Scientist: The target is a cytochrome P450 from Solanum, though the sequence may be only one domain of it. Such enzymes use a heme group to oxidize small molecules. How does the starting design, a 64-residue minibinder, sit on it?
Target sequence: MINKIKALYRAGNLTTTSLLGWSVFLLALHPEWQEKARKEVVTFCGLELPTSDAIARLRTMNMILNECMRLYPPAITVTRKVKREVRLGSMTLPANMTMFMSILALHHDPQIWGEDVHIFKPERFAEAVAKATNNNAAAFFPFGFGPHTCVGQNFTTNEAKIALSMILQRYKFTLSPNYVHYPNNIQLYHY
Starting binder sequence: SSIIDITVEVDEDGEIEITVDSSDDSDDSEVVALALQLLALVAARLSGRSGRPIDINLRIERIR

Modelled complex:
């Protein structure tokens, strides 16, 4: 268990370490989700080392990690070069135009996600990501997009699922109530 | 049997202070070290977002 988690840290993969850190923090704030995830992990993995097949079946874990990445995306902005002229609604984007998009602004947009946009709510992802975004393809890109993004995203999320599953199999973690500013959703989202 | 309390404080200057209090000397020090690293990362990010001091206390219990 720990050697796998240490290998993630030692490899210098700050994206995976950051996702794991936010996930542990948010699950400490939301004990009901922590217990739901623990029960799921124990159901599919027992106390054994999680396999890739078992990890792929962890629906609750996927919902949690997607919501963590919505609130705290690994990528903050993305740059995209439009290779060919593209129509986007009433606009025509010329070829070779460079676009800058704020991923954080899109992930925290109440017009897309609702007025509870700053609340940790894994239920948003109970079905496909496309349904969570009302088929707005630009609404959820925690790693940005491009030809290398899918490989990095799958690696990061799989490593985070394995590590978090191994922690949940044996450990309970909570925030102590006294003298801690419980980050309310407003404090957590003041970017 | 073991309970580990980790407190991470980030002051106004961004300096980090970590306190670890464990109920059992036989606790896995590698779990503590990992939890310290993850929590310090989160605390620094929260402090950077708010511009205010942050105080986080995480309790870890071995249940299996």
């Amino acid at each position: 268990m720990i050697n796998k988690i240490k290998a993630l840290y030692r490899a210098g993969n700050l994206t995976t370490t950051s996702l794991l850190g936010w996930s542990v923090f948010l699950l400490a704030l939301h004990p009901e989700w922590q217990e739901k995830a623990r029960k799921e992990v124990v159901t599919f993995c027992g106390l054994e080392l999680p396999t890739s097949d078992a990890i792929a079946r962890l629906r609750t874990m996927n919902m949690i990690l997607n919501e963590c990445m919505r609130l705290y995306p690994p990528a903050i902005t993305v740059t995209r070069k439009v290779k060919r002229e593209v129509r986007l609604g009433s606009m025509t984007l010329p070829a070779n135009m460079t676009m800058f998009m704020s991923i954080l602004a899109l992930h925290h947009d109440p017009q897309i996600w609702g007025e509870d946009v700053h609340i940790f709510k894994p239920e948003r992802f109970a079905e496909a990501v496309a349904k969570a975004t009302n088929n707005n393809a630009a609404a959820f890109f925690p790693f940005g997009f491009g030809p290398h993004t899918c490989v990095g995203q799958n690696f990061t999320t799989n490593e985070a699922k394995i590590a978090l599953s191994m922690i949940l199999q044996r450990y309970k973690f909570t925030l102590s109530p006294n003298y801690v500013h419980y980050p309310n959703n407003i404090q957590l989202y003041h970017y | 049997s073991s309970i580990i309390d980790i407190t991470v404080e980030v002051d106004e200057d961004g300096e980090i202070e970590i306190t670890v209090d464990s109920s059992d000397d036989s606790d896995d020090s590698e779990v503590v070290a990992l939890a310290l690293q993850l929590l310090a990362l989160v605390a620094a990010r929260l402090s950077g977002r708010s511009g205010r001091p942050i105080d986080i206390n995480l309790r870890i219990e071995r249940i299996r």

Colleague: Two parts of the binder do most of the work. Its helix lays greasy residues such as L38, V42 and L46 against the target's T17, L20, W22 and F25. Its third strand runs beside the target strand from Y171 to L175, joined by backbone hydrogen bonds, and I63 and R64 follow in a loop near the target's R170. All of this, poses and outcomes alike, is computed; nothing here has been measured at the bench.

Scientist: First step: N to R at position 57 and I to Q at position 60, both on the third strand. What happens?

Colleague: N57 bonds to the target's S176 through backbone and side chain, and I60 rests on the target's Y171. The pair is predicted to be strongly deleterious, so the starting design remains the running best. The new side chains can't be placed reliably. One likely cost is polar Q60 replacing a greasy partner for Y171.

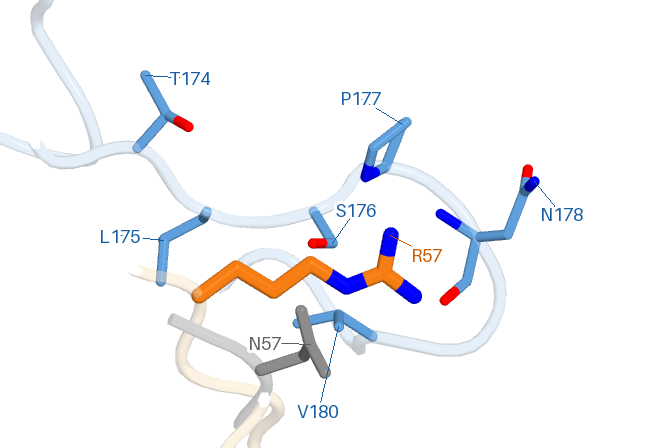
N to R at position 57, laid onto the earlier design's pose, near target T174, S176 and N178; old side chain gray, new one orange, target residues blue. These views use one predicted model apiece and draw its polar contacts as dashes; only those that persist from model to model count as bonds in the text.

Scientist: Next, I to L at position 56 on the strand, with I to E at position 63 in the loop?

Colleague: I56 touches the target's F25. I63 packs among the target's R38, R170, Y171 and K172 and makes a backbone bond to R170. The double swap underperforms in silico, and the running best stands. L56 keeps F25 and adds the target's L175, while E63 loses only R38. The pose shifts and R64 lets go of R170. An acid among basic residues looks suitable on charge, so the contacts don't really explain the loss.

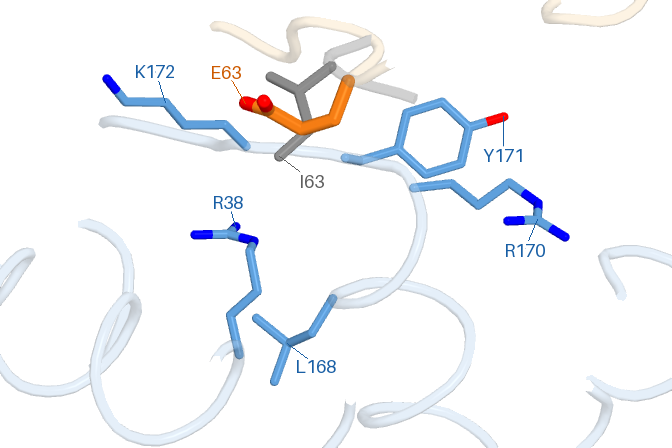
I to E at position 63, near target R38, R170, Y171 and K172.

Scientist: On the helix, L to K at position 46 and R to P at position 49?

Colleague: L46 nestles against the target's W22, F25 and L188; R49 lies on its Y72. Predicted binding is far weaker, and the running best is unchanged. No trustworthy contacts emerge for either new residue. K46 probably suffers from putting a charge against a greasy surface.

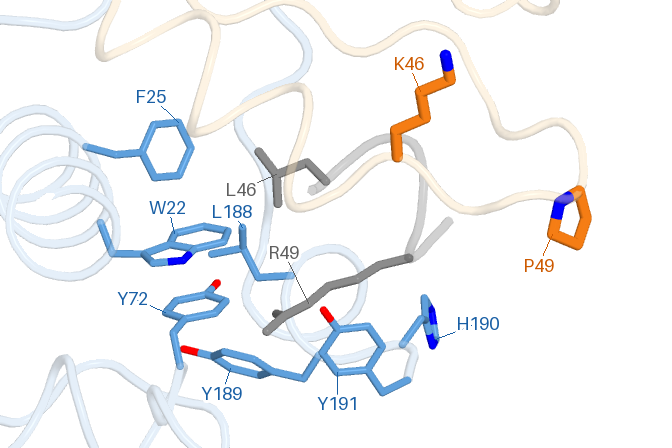
L to K at position 46 and R to P at position 49, laid onto the earlier design's pose, near target W22, F25, Y72 and L188.

Scientist: What about E to H at position 30, L to H at position 46 and R to K at position 49?

Colleague: E30 packs on the target's I2, and L46 and R49 sit as before. This trio is expected to reduce affinity, so it is not kept. The model is unsure where the new side chains go. H46 is more polar than leucine, a plausible handicap beside W22 and F25, though three swaps came together.

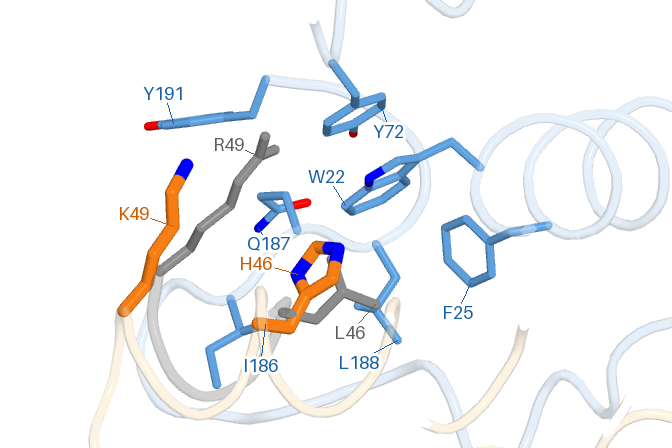
L to H at position 46 and R to K at position 49, near target W22, F25, Y72 and L188.

Scientist: D to A at position 28, L to K at position 34 and L to F at position 46?

Colleague: D28, in the loop before the helix, has no lasting contact; L34 meets the target's I5, and L46 its W22, F25 and L188. The combination is computed to be highly unfavorable, and the running best holds. Its new contacts are too uncertain to read. K34 is a reasonable suspect, since it brings a charge to a greasy neighbor.

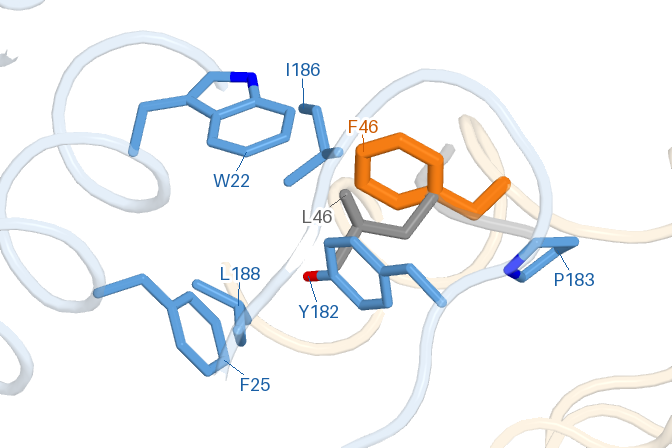
L to F at position 46, near target W22, F25, I186 and L188.

Scientist: I to R at position 56, plus R to M at position 64?

Colleague: I56 packs on the target's F25. R64 leans on the target's L47 and R170 and also makes a backbone bond to R170. Predicted affinity falls sharply, so both swaps are dropped. Neither replacement settles into a dependable position. Charged R56 is probably a poor substitute for a greasy side chain at F25.

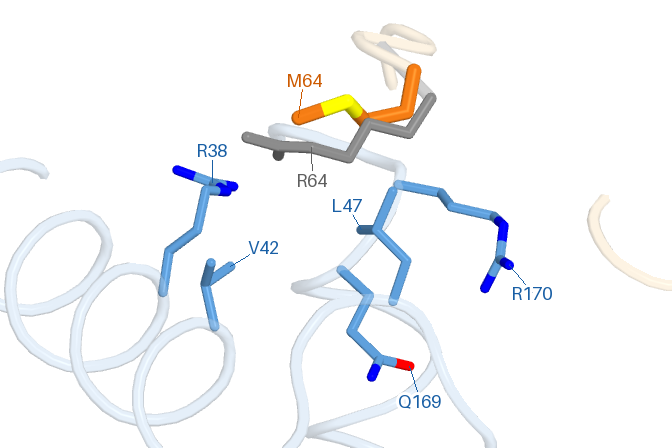
R to M at position 64, near target R38, L47, Q169 and R170.

Scientist: Three at the end of the strand and into the loop: R to W at position 59, R to N at position 62 and I to Y at position 63?

Colleague: R59 pairs backbone to backbone with the target's T174. R62 bonds to the target's Y171 but sits near the like charge of R170, and I63 fills the patch from R38 to K172. In silico, the triple swap underperforms by a wide margin; the running best stays. With the new placements unclear, blame can't be divided, but Y63 may simply be too large for that patch.

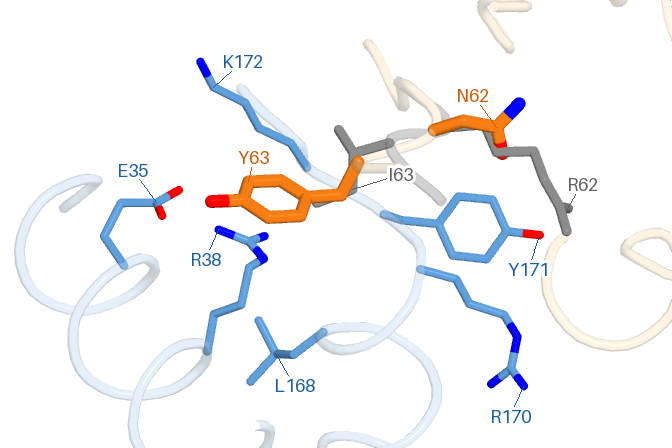
I to Y at position 63 and R to N at position 62, near target R38, R170, Y171 and K172.

Scientist: R to V at position 59 and R to Y at position 64?

Colleague: R59 contributes its backbone bond to T174, and R64 its packing on L47 and R170 plus a backbone bond to R170. The outcome is predicted to be neutral, and the running best is left as it was. V59 keeps the backbone bond. Y64 keeps the packing but loses its bond, while D28 now reaches the target's Y171. The gains and losses may roughly cancel.

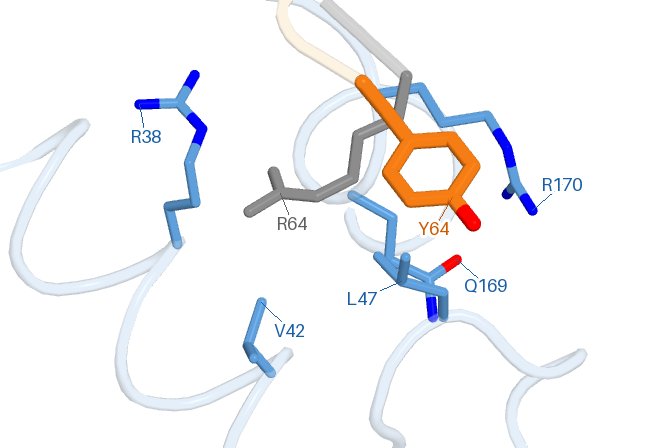
R to Y at position 64, near target R38, L47, Q169 and R170.

Scientist: D to I at position 5 on the first strand, E to Q at position 30 and E to K at position 61?

Colleague: D5 touches nothing steadily, E30 packs on I2, and E61 pairs through its backbone with the target's K172. Predicted binding is much weaker, so none of the three is carried forward. Their new contacts can't be trusted. K61 would set a positive charge near K172, which likely hurts.

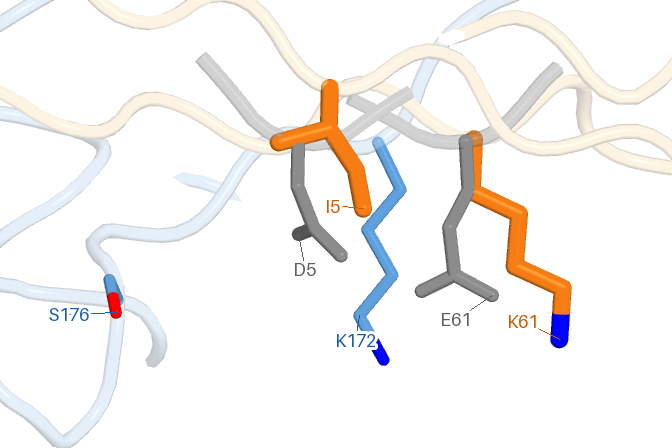
E to K at position 61 and D to I at position 5, near target K172 and S176.

Scientist: L to I at position 41, R to E at position 49 and I to V at position 63?

Colleague: L41 packs on the target's T17 and S18, R49 on its Y72, and I63 on the R38 to K172 patch. Together they are computed to make almost no difference, and the running best stays put. I41 keeps T17 only, E49 has no steady partner, and V63 retains every I63 contact, though R64 loses R170. V63 is still greasy and only slightly smaller, which may be why little changes.

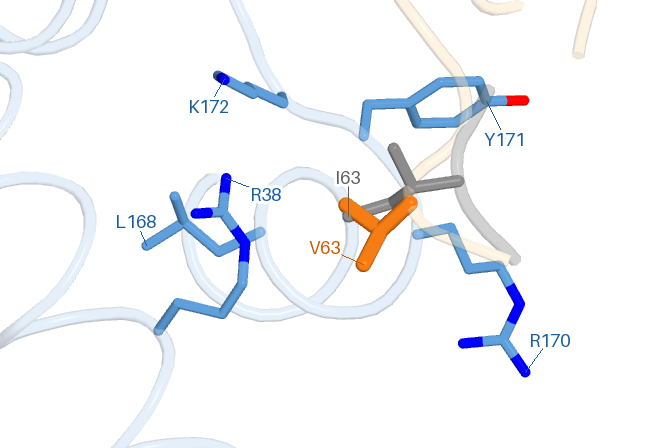
I to V at position 63, near target R38, L168, R170, Y171 and K172.

Scientist: D to S at position 28, E to Q at position 61 and I to W at position 63?

Colleague: D28 is free of steady contacts, E61 pairs with K172 through its backbone, and I63 fills its usual patch. The set is predicted to be deleterious, and the running best remains. The model doesn't settle the new side chains. Q61 gives up a negative charge near K172, one possible cost among three swaps.

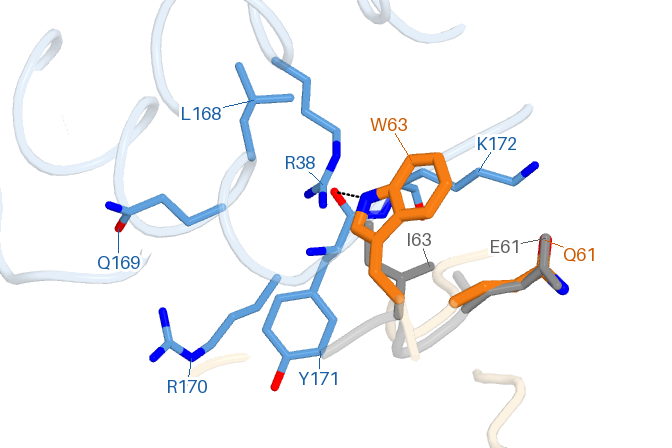
I to W at position 63 and E to Q at position 61, near target R38, Q169, R170, Y171 and K172.

Scientist: Two on the helix: V to I at position 31 and R to E at position 49?

Colleague: V31 touches the target's I2 and Y171, and R49 its Y72. This pair outperforms the running best in silico and replaces it, so I31 and E49 carry forward. I31 keeps Y171 but leaves I2; residue 49 now makes a backbone bond to the target's N184, and the pose shifts. I31's extra greasy bulk against Y171 may help, but the two effects aren't separated.

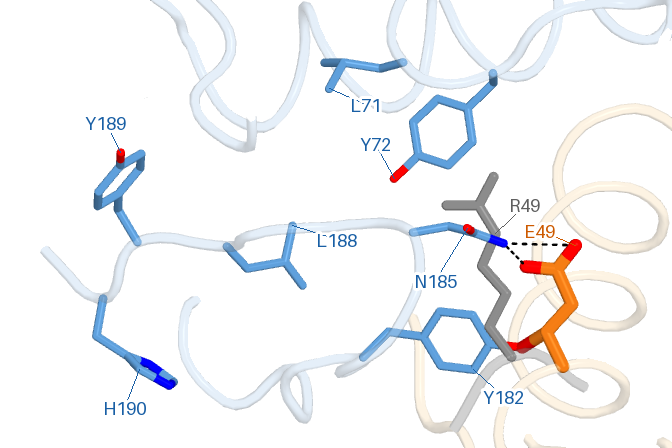
R to E at position 49, near target Y72, Y182, N185 and L188.

Scientist: On that new background, E to M at position 61 and I to F at position 63?

Colleague: E61 still pairs with K172, and I63 packs on R38, R170 and Y171 with its backbone bond to R170. Predicted affinity drops, so the running best keeps E61 and I63. Oddly, nothing listed is lost: both backbone bonds survive, and M61 and F63 each add packing on K172. Losing E61's negative charge beside K172 could matter, but the contacts don't show it.

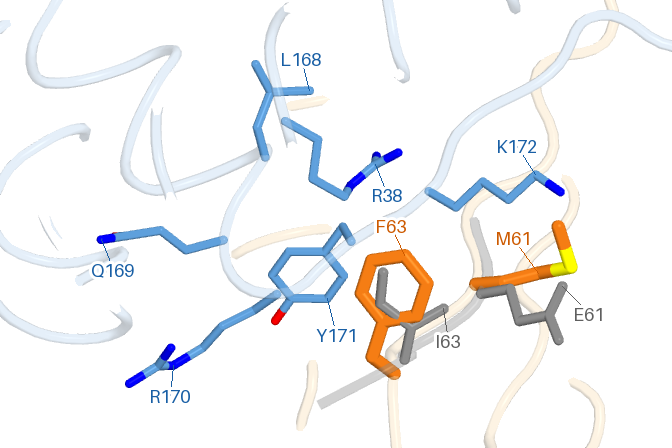
I to F at position 63 and E to M at position 61, near target R38, Q169, R170, Y171 and K172.

Scientist: R to L at position 59, I to V at position 60 and I to V at position 63?

Colleague: R59 has its backbone bond to T174, I60 packs on Y171, and I63 is as before. The triple is computed to be unfavorable and is set aside. L59 keeps its bond and V60 keeps Y171; V63 loses R38 but gains K172. Q37 also picks up the target's Y9, and L58 its F173. Two smaller side chains may fill the interface less well, despite those gains.

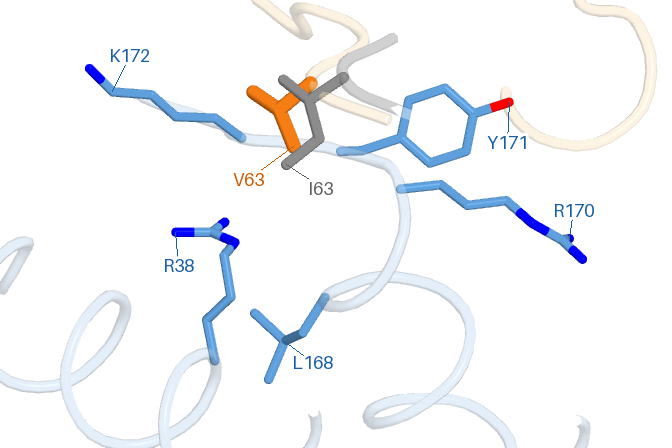
I to V at position 63, near target R38, L168, R170, Y171 and K172.

Scientist: L to V at position 41, D to I at position 55 and N to K at position 57?

Colleague: L41 packs on S18, D55 only grazes the target's Y179, and N57 holds S176 by a backbone bond and packing. Predicted binding is stronger, making this the running best with V41, I55 and K57. All three keep their old contacts, while the pose shifts and Q37 gains Y9. That is too little to explain the improvement or credit one swap.

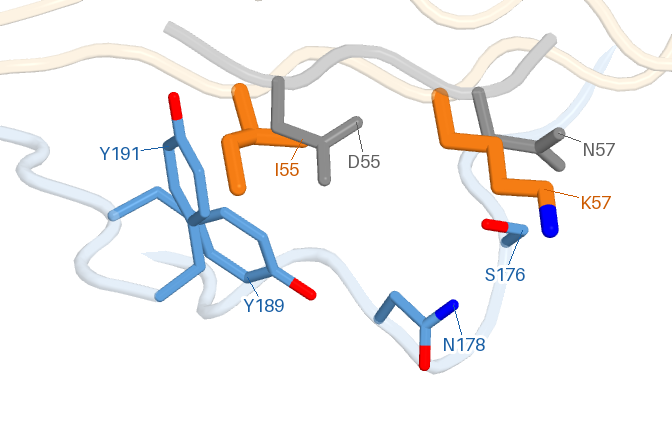
N to K at position 57 and D to I at position 55, near target S176, N178, Y189 and Y191.

Scientist: L to A at position 38, L to F at position 46 and I to L at position 60?

Colleague: L38 touches T17, L20 and G21; L46 lies on W22 and F25; I60 meets Y171. The trio is expected to enhance affinity, so A38, F46 and L60 join the running best. A38 keeps only L20, F46 holds both aromatics, and L60 adds F173. As the pose shifts, I4 and D28 reach Y171 and I31 reaches I167, while I56 loses F25 and R64 its bond to R170. F46 may suit its aromatic neighbors, but no swap is isolated.

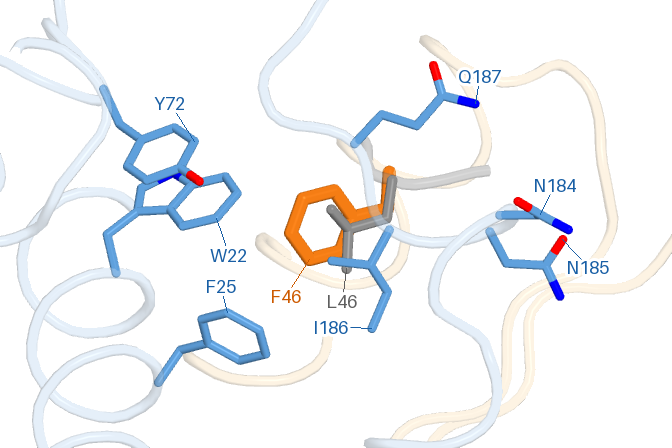
L to F at position 46, near target W22, F25, Y72 and I186.

Scientist: S to Q at position 47 and R to N at position 64?

Colleague: Neither S47 nor R64 has a steady contact in this pose. The pair is predicted to be beneficial and becomes the running best. Q47 still touches nothing steadily, whereas the side chain of N64 hydrogen-bonds to the backbone of the target's Q169. That added polar contact is a plausible reason.

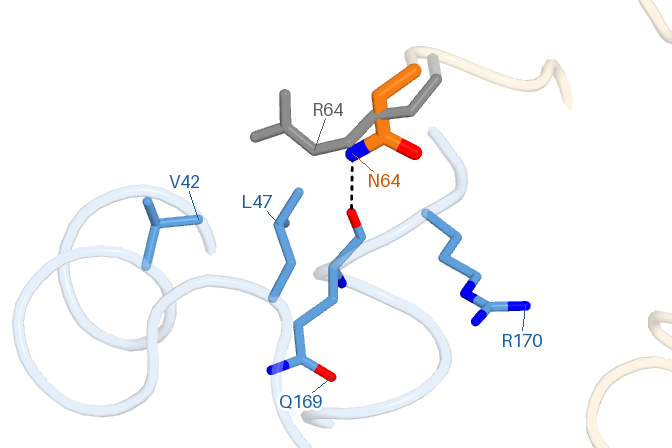
R to N at position 64, near target L47, Q169 and R170.

Scientist: So which design is the overall best?

Colleague: This one, with predicted binding far stronger than the start's. D28 now forms a salt bridge with the target's R170.
Final binder sequence: SSIIDITVEVDEDGEIEITVDSSDDSDDSEIVALALQALAVVAARFQGESGRPIIIKLRLERIN

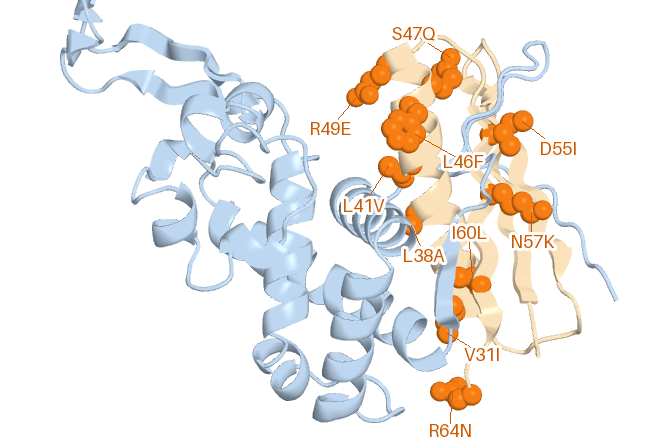
The whole final complex, target pale blue and binder pale orange, with side chains that differ from the start as orange spheres.

Scientist: What does this target want from a binder?

Colleague: The predictions favor a greasy helix face: V42 and a leucine or phenylalanine at 46 against W22 and F25, with I31 near Y171. K46 and H46 appear only in weaker sets, as does K34. F46 appears in one much weaker set and one stronger one, so its neighbors matter.

On the third strand, keep the backbone pairing with K172, T174 and S176. Position 60 favors a greasy residue, with leucine in the best design. K57 is tolerated, and E61 is worth keeping, since K, Q and M all come in losing sets. At 63, isoleucine is the safest choice: valine is neutral once and worse once, while E, Y, W and F all sit in weaker sets. N64 can reach Q169, and an acid at 28 can meet R170.

Avoid charge against the greasy patch and bulky swaps at 63. Most swaps were tried together, so these are leanings, not isolated effects.